# Shaping an antibody against a DUF2007 protein

Our target is a bacterial DUF2007 domain-containing protein, possibly just one domain of it: MSTQRYLFLMKGTLVLAQPLAAPETGELLASLLQQGFVVGPLQVWAGSAEQALACYERAAQQQAFADALQGAEPELAGVSA

Our starting binder is an antibody Fv: VH: EVQLQQSGAELVKPGASVKLSCTASGFTFTSFEMHWVKQRPEQGLEWIGRIDPKDGDTKYDPKFQGKATITADTSSNSAYLQLSSLTSEDTAVYYCSRDSLVGILDYWGQGTLVTVSA VL: DIQMTQSPSSLSASLGGKVTITCKASQDIFKALAWYQHKPGKGPRLLIHYASTLQPGIPSRFSGSGSGRDYSFSISNLEPEDIATYYCLQIFDGYTFGGGTKLEIK

Predicted starting complex, target first:
Amino acid sequence: MSTQRYLFLMKGTLVLAQPLAAPETGELLASLLQQGFVVGPLQVWAGSAEQALACYERAAQQQAFADALQGAEPELAGVSA
Amino acid sequence: EVQLQQSGAELVKPGASVKLSCTASGFTFTSFEMHWVKQRPEQGLEWIGRIDPKDGDTKYDPKFQGKATITADTSSNSAYLQLSSLTSEDTAVYYCSRDSLVGILDYWGQGTLVTVSA
Amino acid sequence: DIQMTQSPSSLSASLGGKVTITCKASQDIFKALAWYQHKPGKGPRLLIHYASTLQPGIPSRFSGSGSGRDYSFSISNLEPEDIATYYCLQIFDGYTFGGGTKLEIK
């Protein structure tokens, strides 16, 4: 199984991964776009849709953390509850 | 550690209202949507609705329109579920859950039992 | 609205055995399906998302598969702590839980 490029379709919080080069991609994209999905800006190389989605979630979590740091002063890590 | 801590059990009378809370820690509250789910005894899970804490936008299952009101307070990292005009059908355990950044309900609170009794 | 049909509603199995639970959607949900374990007094626990992706920290004896409308969830090497009710959840359009499967171990 080789890696391939995946794009992401998004509606609300839902994210679906679709391989760019798959024969069925055009039909699936048309169907998902008609159902209110939009194509997201990120693409990743992965060995499966499941791996692509895991990569997306990791990157999105890193971006959410980075955005929080932009809006707040640094705090000491490890404060016990 | 992502944690969702829910308020304690409630015993309320028919016709009253109740407001349940769900306090988040371990993540940026405004970056994740929050959901509420109902479980009646011997019945499965039912999705109630969700809120985006950033702008207060909500969506409800039609079954809970007019029954449930979801709000959020970003200063206390808390989501709330208010149930109005309580009946015996509202006796249930209510869960809050965090929507992941890919649309999956990944973390859940411990549940709050609401008992509606005359 | 997307309907989810979960089977069976209850199961009884032996320690060390294997069980399989199914969920069928009323339409294609493009693998937008998760599996949860629910024990009394606790919140549901996410086991699998995107039909087959195991959450970090979940033992590999849990597995999921499926596409389109048809999805399966299995537990192998059953242990006493697996006594719980299991649910599928579709997230493709709205949020619909399956009816649940109560697992008992003999």

I mark its heavy and light chains with H: and L:, and leave target residues unprefixed. Numbering runs sequentially along each chain rather than following an antibody scheme.

The site centres on a stretch of strand and loop from Lys11 to Ala17. One helical region contributes Leu28, Leu32 and Gln35, while another offers a long surface from Ala49 to Ala68.

Each candidate is made from the best design so far, the parent. Every structure and every effect on binding I describe comes from computation, not from experiment.

## The rim and the central strand

We begin with H:S31A, in CDR-H1, where the serine only grazes Ala64. The substitution is predicted to be about neutral for affinity. Alanine grazes the same residue, so the hydroxyl probably contributes little. We keep the parent.

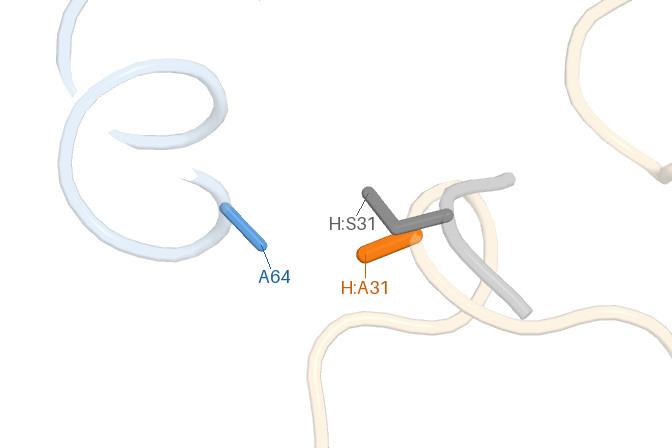
H:S31A beside Ala64, with the old side chain gray, the new one orange and the target blue. In every panel, a dashed line is a polar contact in that particular model; the discussion ignores those that don't recur across predictions.

Now take L:I91Y, in CDR-L3, where isoleucine rests against Leu14. Predicted affinity goes sharply down. The antibody cannot be placed reliably, so I can only suggest that tyrosine is too bulky here.

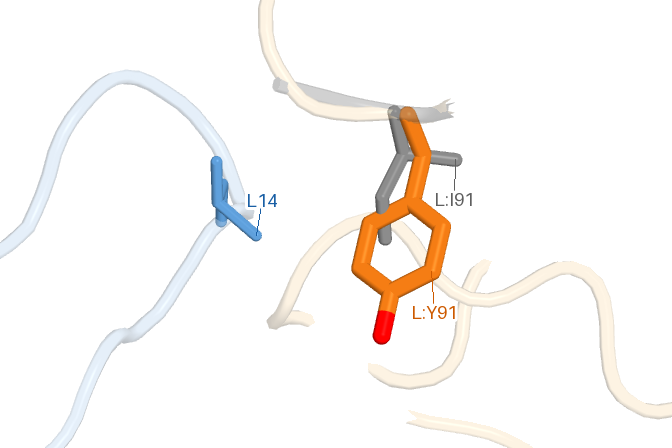
L:I91Y laid onto the parent's pose, near Leu14.

## CDR-H3 and the surroundings of Thr13

H:S100N replaces a serine that brushes Thr13 and Glu57. Should we make this swap, recognition is expected to deteriorate badly. Asparagine forms a hydrogen bond to Glu57, but H:Val102 loses its backbone hydrogen bond with Val15. That looks like a poor trade: the backbone pairing probably matters more.

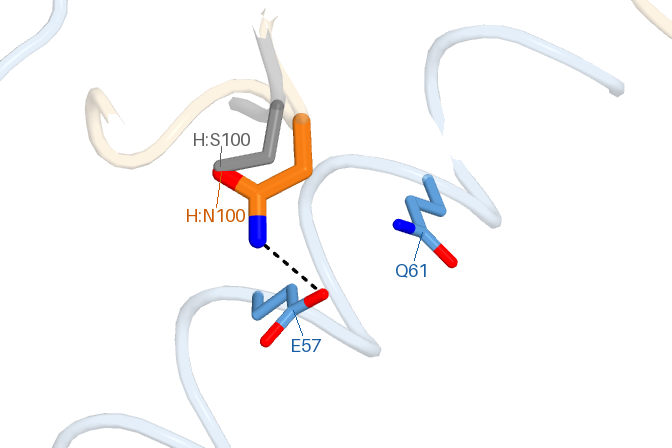
H:S100N with Glu57 and Gln61.

H:V102Q changes that valine itself, which both pairs with Val15 and nestles among Val15, Leu53, Tyr56 and Glu57. When the swap is modeled, the complex is greatly destabilized. No dependable arrangement emerges, but a polar amide would plausibly be costly to bury in this largely hydrophobic patch.

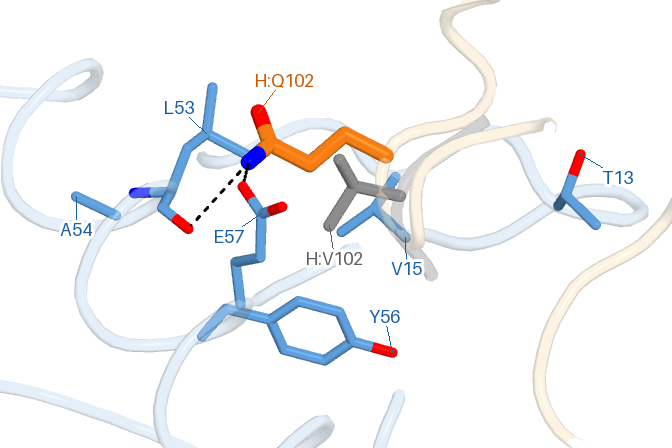
H:V102Q among Val15, Leu53, Tyr56 and Glu57.

What about H:V102P, starting from the same contacts? This substitution greatly reduces predicted affinity, again leaving the binding geometry uncertain. Proline lacks an amide hydrogen and constrains the backbone, either of which could disrupt pairing with Val15.

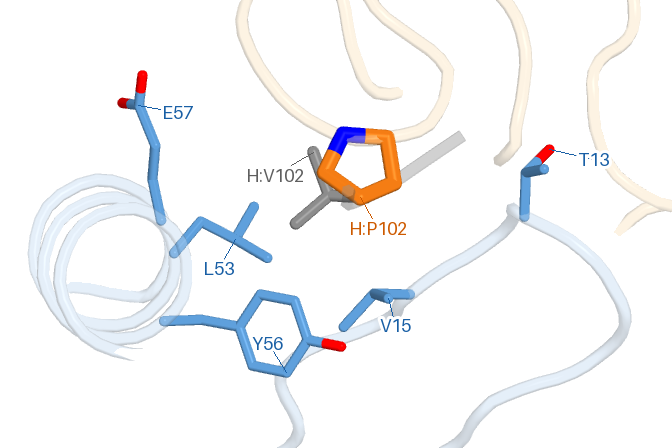
H:V102P among Val15, Leu53, Tyr56 and Glu57.

Next comes H:L101F/H:I104V/L:T53I. The leucine lies against Ala60 and Gln61, the isoleucine has no consistent target partner, and the threonine skims Glu50. Computed affinity falls steeply. With no trustworthy structure and the swaps made together, we cannot assign blame.

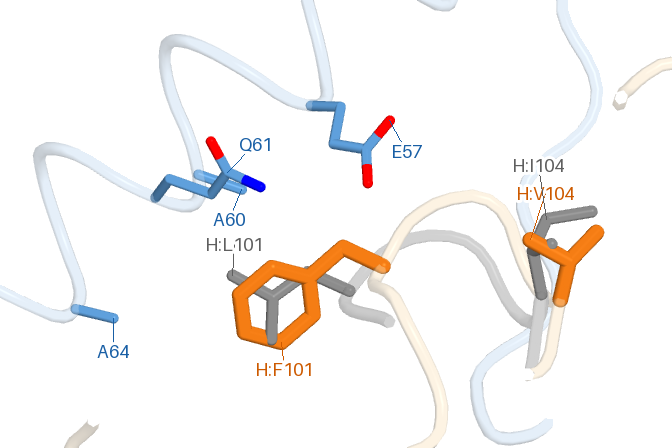
H:L101F/H:I104V laid onto the parent's pose, near Ala60, Gln61 and Ala64.

H:E33P replaces a CDR-H1 glutamate that leans on Thr13. Make this swap, and predicted recognition deteriorates severely. The complex has no convincing pose; perhaps proline disturbs the local backbone in this particular parent.

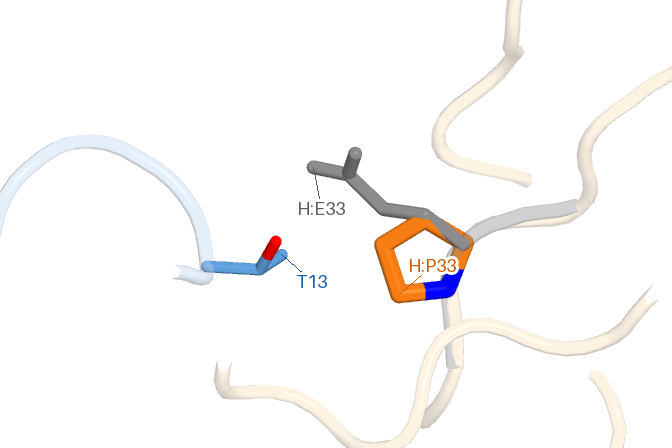
H:E33P laid onto the parent's pose, beside Thr13.

H:G103T adds a side chain where glycine makes a backbone-to-backbone hydrogen bond with Thr13. The modeled complex is strongly destabilized, and its geometry is unresolved. Glycine may allow a close approach that branched threonine obstructs. Our parent is still the starting design.

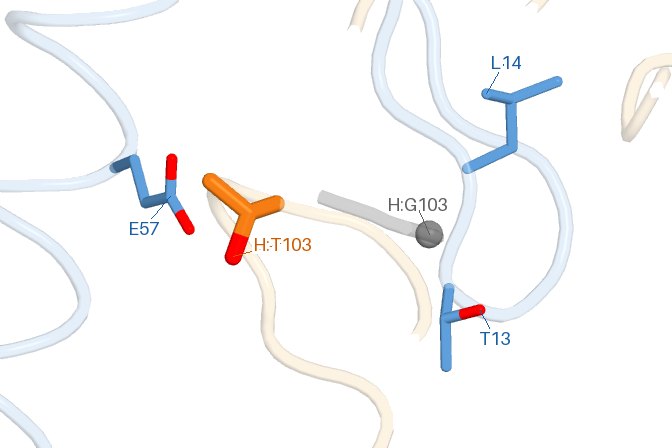
H:G103T laid onto the parent's pose, near Thr13, Leu14 and Glu57.

## The CDR1 loops and the helices

H:T28I changes a threonine that only just reaches Ala68. The substitution enhances predicted affinity. Isoleucine settles against Phe65 and Ala68, probably burying nonpolar helix surface that the smaller, more polar threonine leaves exposed. This candidate becomes the parent.

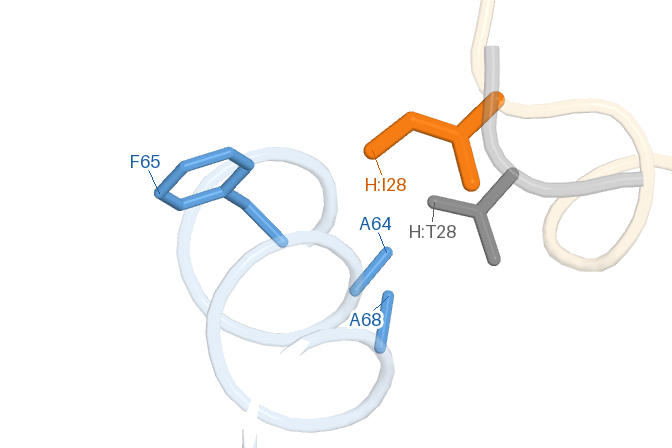
H:T28I with Ala64, Phe65 and Ala68.

Nearby, H:F32H replaces a phenylalanine with no lasting target contact. Predicted affinity goes up. Histidine touches Gln61 only lightly, while H:Ile28 gains contact with Ala64, so the benefit may come indirectly from how the loop sits. We carry this swap forward too.

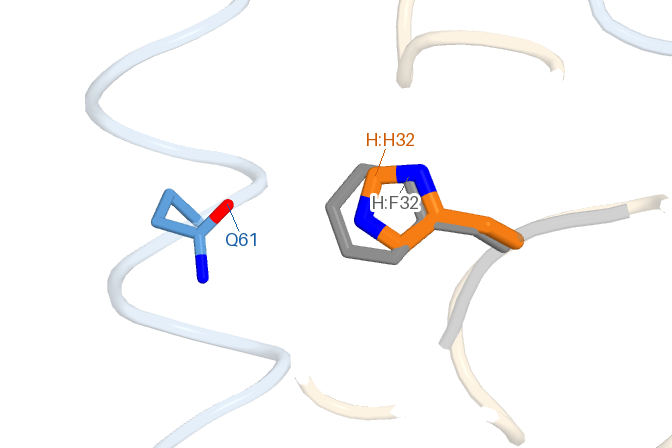
H:F32H beside Gln61.

Consider H:I28V/L:F30E/L:T53V. In this parent, the isoleucine meets Ala64 and Phe65, the phenylalanine covers Leu28 and Leu32, and the threonine rests on Glu50. Should we make these swaps, recognition is expected to become far worse. No reliable pose results. I suspect the charge placed against the leucines, although no candidate tests that swap alone.

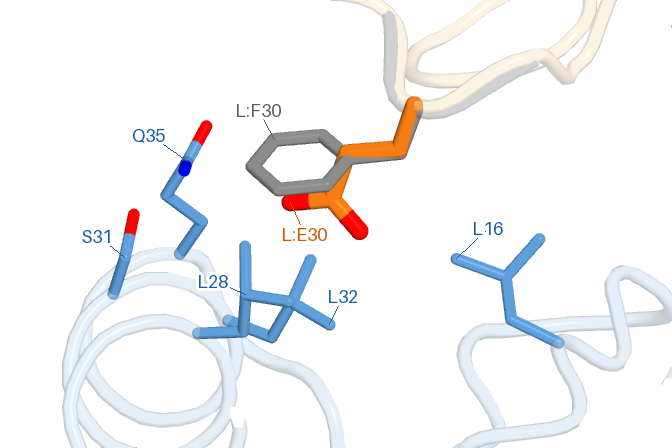
L:F30E laid onto the parent's pose, near Leu28 and Leu32.

## Between the strand and the long helical surface

H:D99V/H:L101F/H:V102I returns us to CDR-H3. The aspartate touches and hydrogen-bonds to Thr13, and the leucine meets Ala60 and Gln61. The valine pairs with Val15 and contacts Val15, Tyr56 and Glu57. When these swaps are modeled, the complex is stabilized, and we have a new parent.

H:Val99 stays against Thr13 without the hydrogen bond, and H:Phe101 extends to Ala64. H:Ile102 preserves the backbone pairing and reaches Leu53, as valine does in the starting design. H:Asp106 no longer sits close to the like-charged Glu57, though L:Phe92 loses a backbone hydrogen bond to Lys11. Fuller hydrophobic packing and less repulsion could explain the gain, but no swap earns individual credit. Notice that H:L101F also appears in a combination that fares badly.

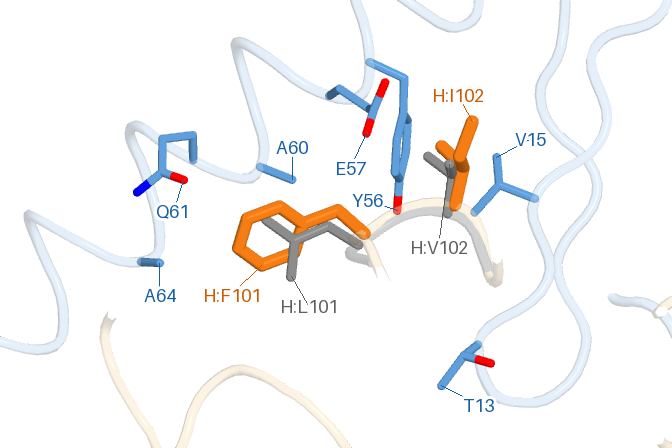
H:L101F/H:V102I with Val15, Tyr56, Glu57, Ala60, Gln61 and Ala64.

On this parent we revisit H:G103T, where glycine still pairs with the Thr13 backbone. The substitution greatly reduces predicted affinity. This time we can see threonine touching and hydrogen-bonding to Thr13 and Leu14, while H:Phe101 picks up Glu57. However, H:Val99 leaves Thr13, H:Ile102 loses both pairing and packing with Val15, and H:Asp106 approaches Glu57 again. The added side chain seems to win local contacts by displacing its neighbours, so glycine stays.

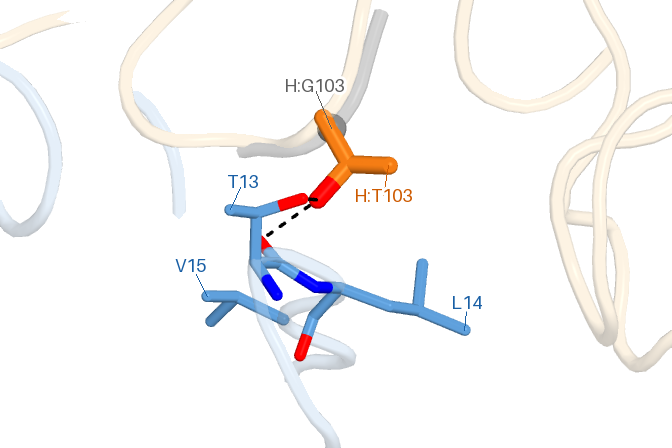
H:G103T with Thr13, Leu14 and Val15.

Now H:V99Q/H:I102F/L:F92V. The valine rests on Thr13, the isoleucine occupies the patch around Val15 and Tyr56, and the phenylalanine contacts Leu32, Gln35 and Phe37. Computed affinity drops a long way, with no credible pose to inspect. A ring might crowd H:102 while valine underfills L:92, but we cannot separate these effects from the glutamine's.

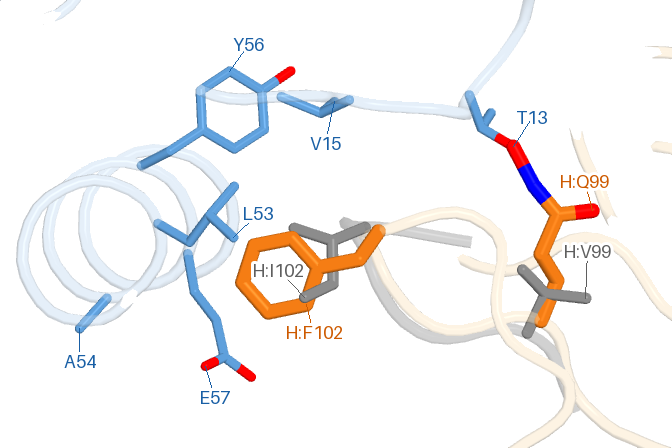
H:V99Q/H:I102F with Thr13, Val15, Leu53 and Tyr56.

We also revisit H:E33P, with glutamate still against Thr13. Should we make it now, predicted recognition continues essentially unaltered, so the parent stays. Proline keeps the Thr13 contact, while L:Tyr50 loses touch with Glu50. The intervening swaps may make the interface more tolerant, though the contacts do not explain the difference.

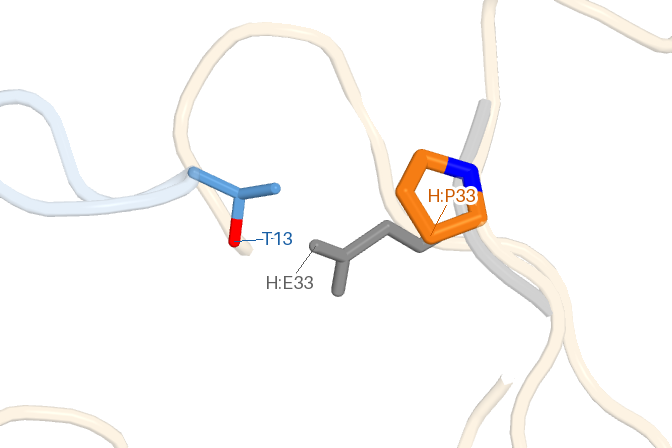
H:E33P beside Thr13.

## The whole interface

The best design carries H:T28I/H:F32H/H:D99V/H:L101F/H:V102I. Its interface is confidently modeled, and it is predicted to bind far better than the start.

Here is its sequence: VH: EVQLQQSGAELVKPGASVKLSCTASGFIFTSHEMHWVKQRPEQGLEWIGRIDPKDGDTKYDPKFQGKATITADTSSNSAYLQLSSLTSEDTAVYYCSRVSFIGILDYWGQGTLVTVSA VL: DIQMTQSPSSLSASLGGKVTITCKASQDIFKALAWYQHKPGKGPRLLIHYASTLQPGIPSRFSGSGSGRDYSFSISNLEPEDIATYYCLQIFDGYTFGGGTKLEIK

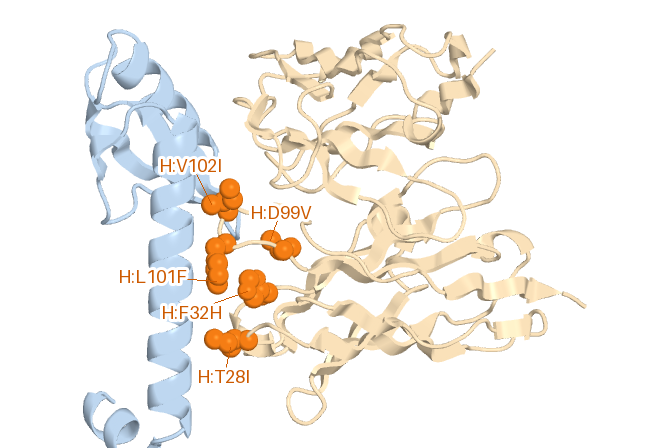
The final complex, with the target pale blue, the binder pale orange and side chains that differ from the start as orange spheres.

So what does this target want? The predictions favor a CDR-H3 whose backbone pairs with Thr13 and Val15, with glycine at H:103 and a branched aliphatic residue at H:102. Valine at H:99, phenylalanine at H:101 and isoleucine at H:102 are favored as a set. Along the helix, they favor isoleucine at H:28 against Ala64 and Phe65, with histidine at H:32.

The favored light chain keeps aromatic rings at L:30 and L:92 around Leu32, and at L:50 against Leu53. It also keeps aliphatic side chains at L:32 and L:91 against Leu14, and L:Asp93 in a salt bridge with Lys11.

The predictions discourage glutamine or proline at H:102, threonine at H:103, asparagine at H:100 and tyrosine at L:91, while proline at H:33 is neutral at best. Above all, they argue against gaining a side-chain hydrogen bond at the expense of the backbone pairing with Val15.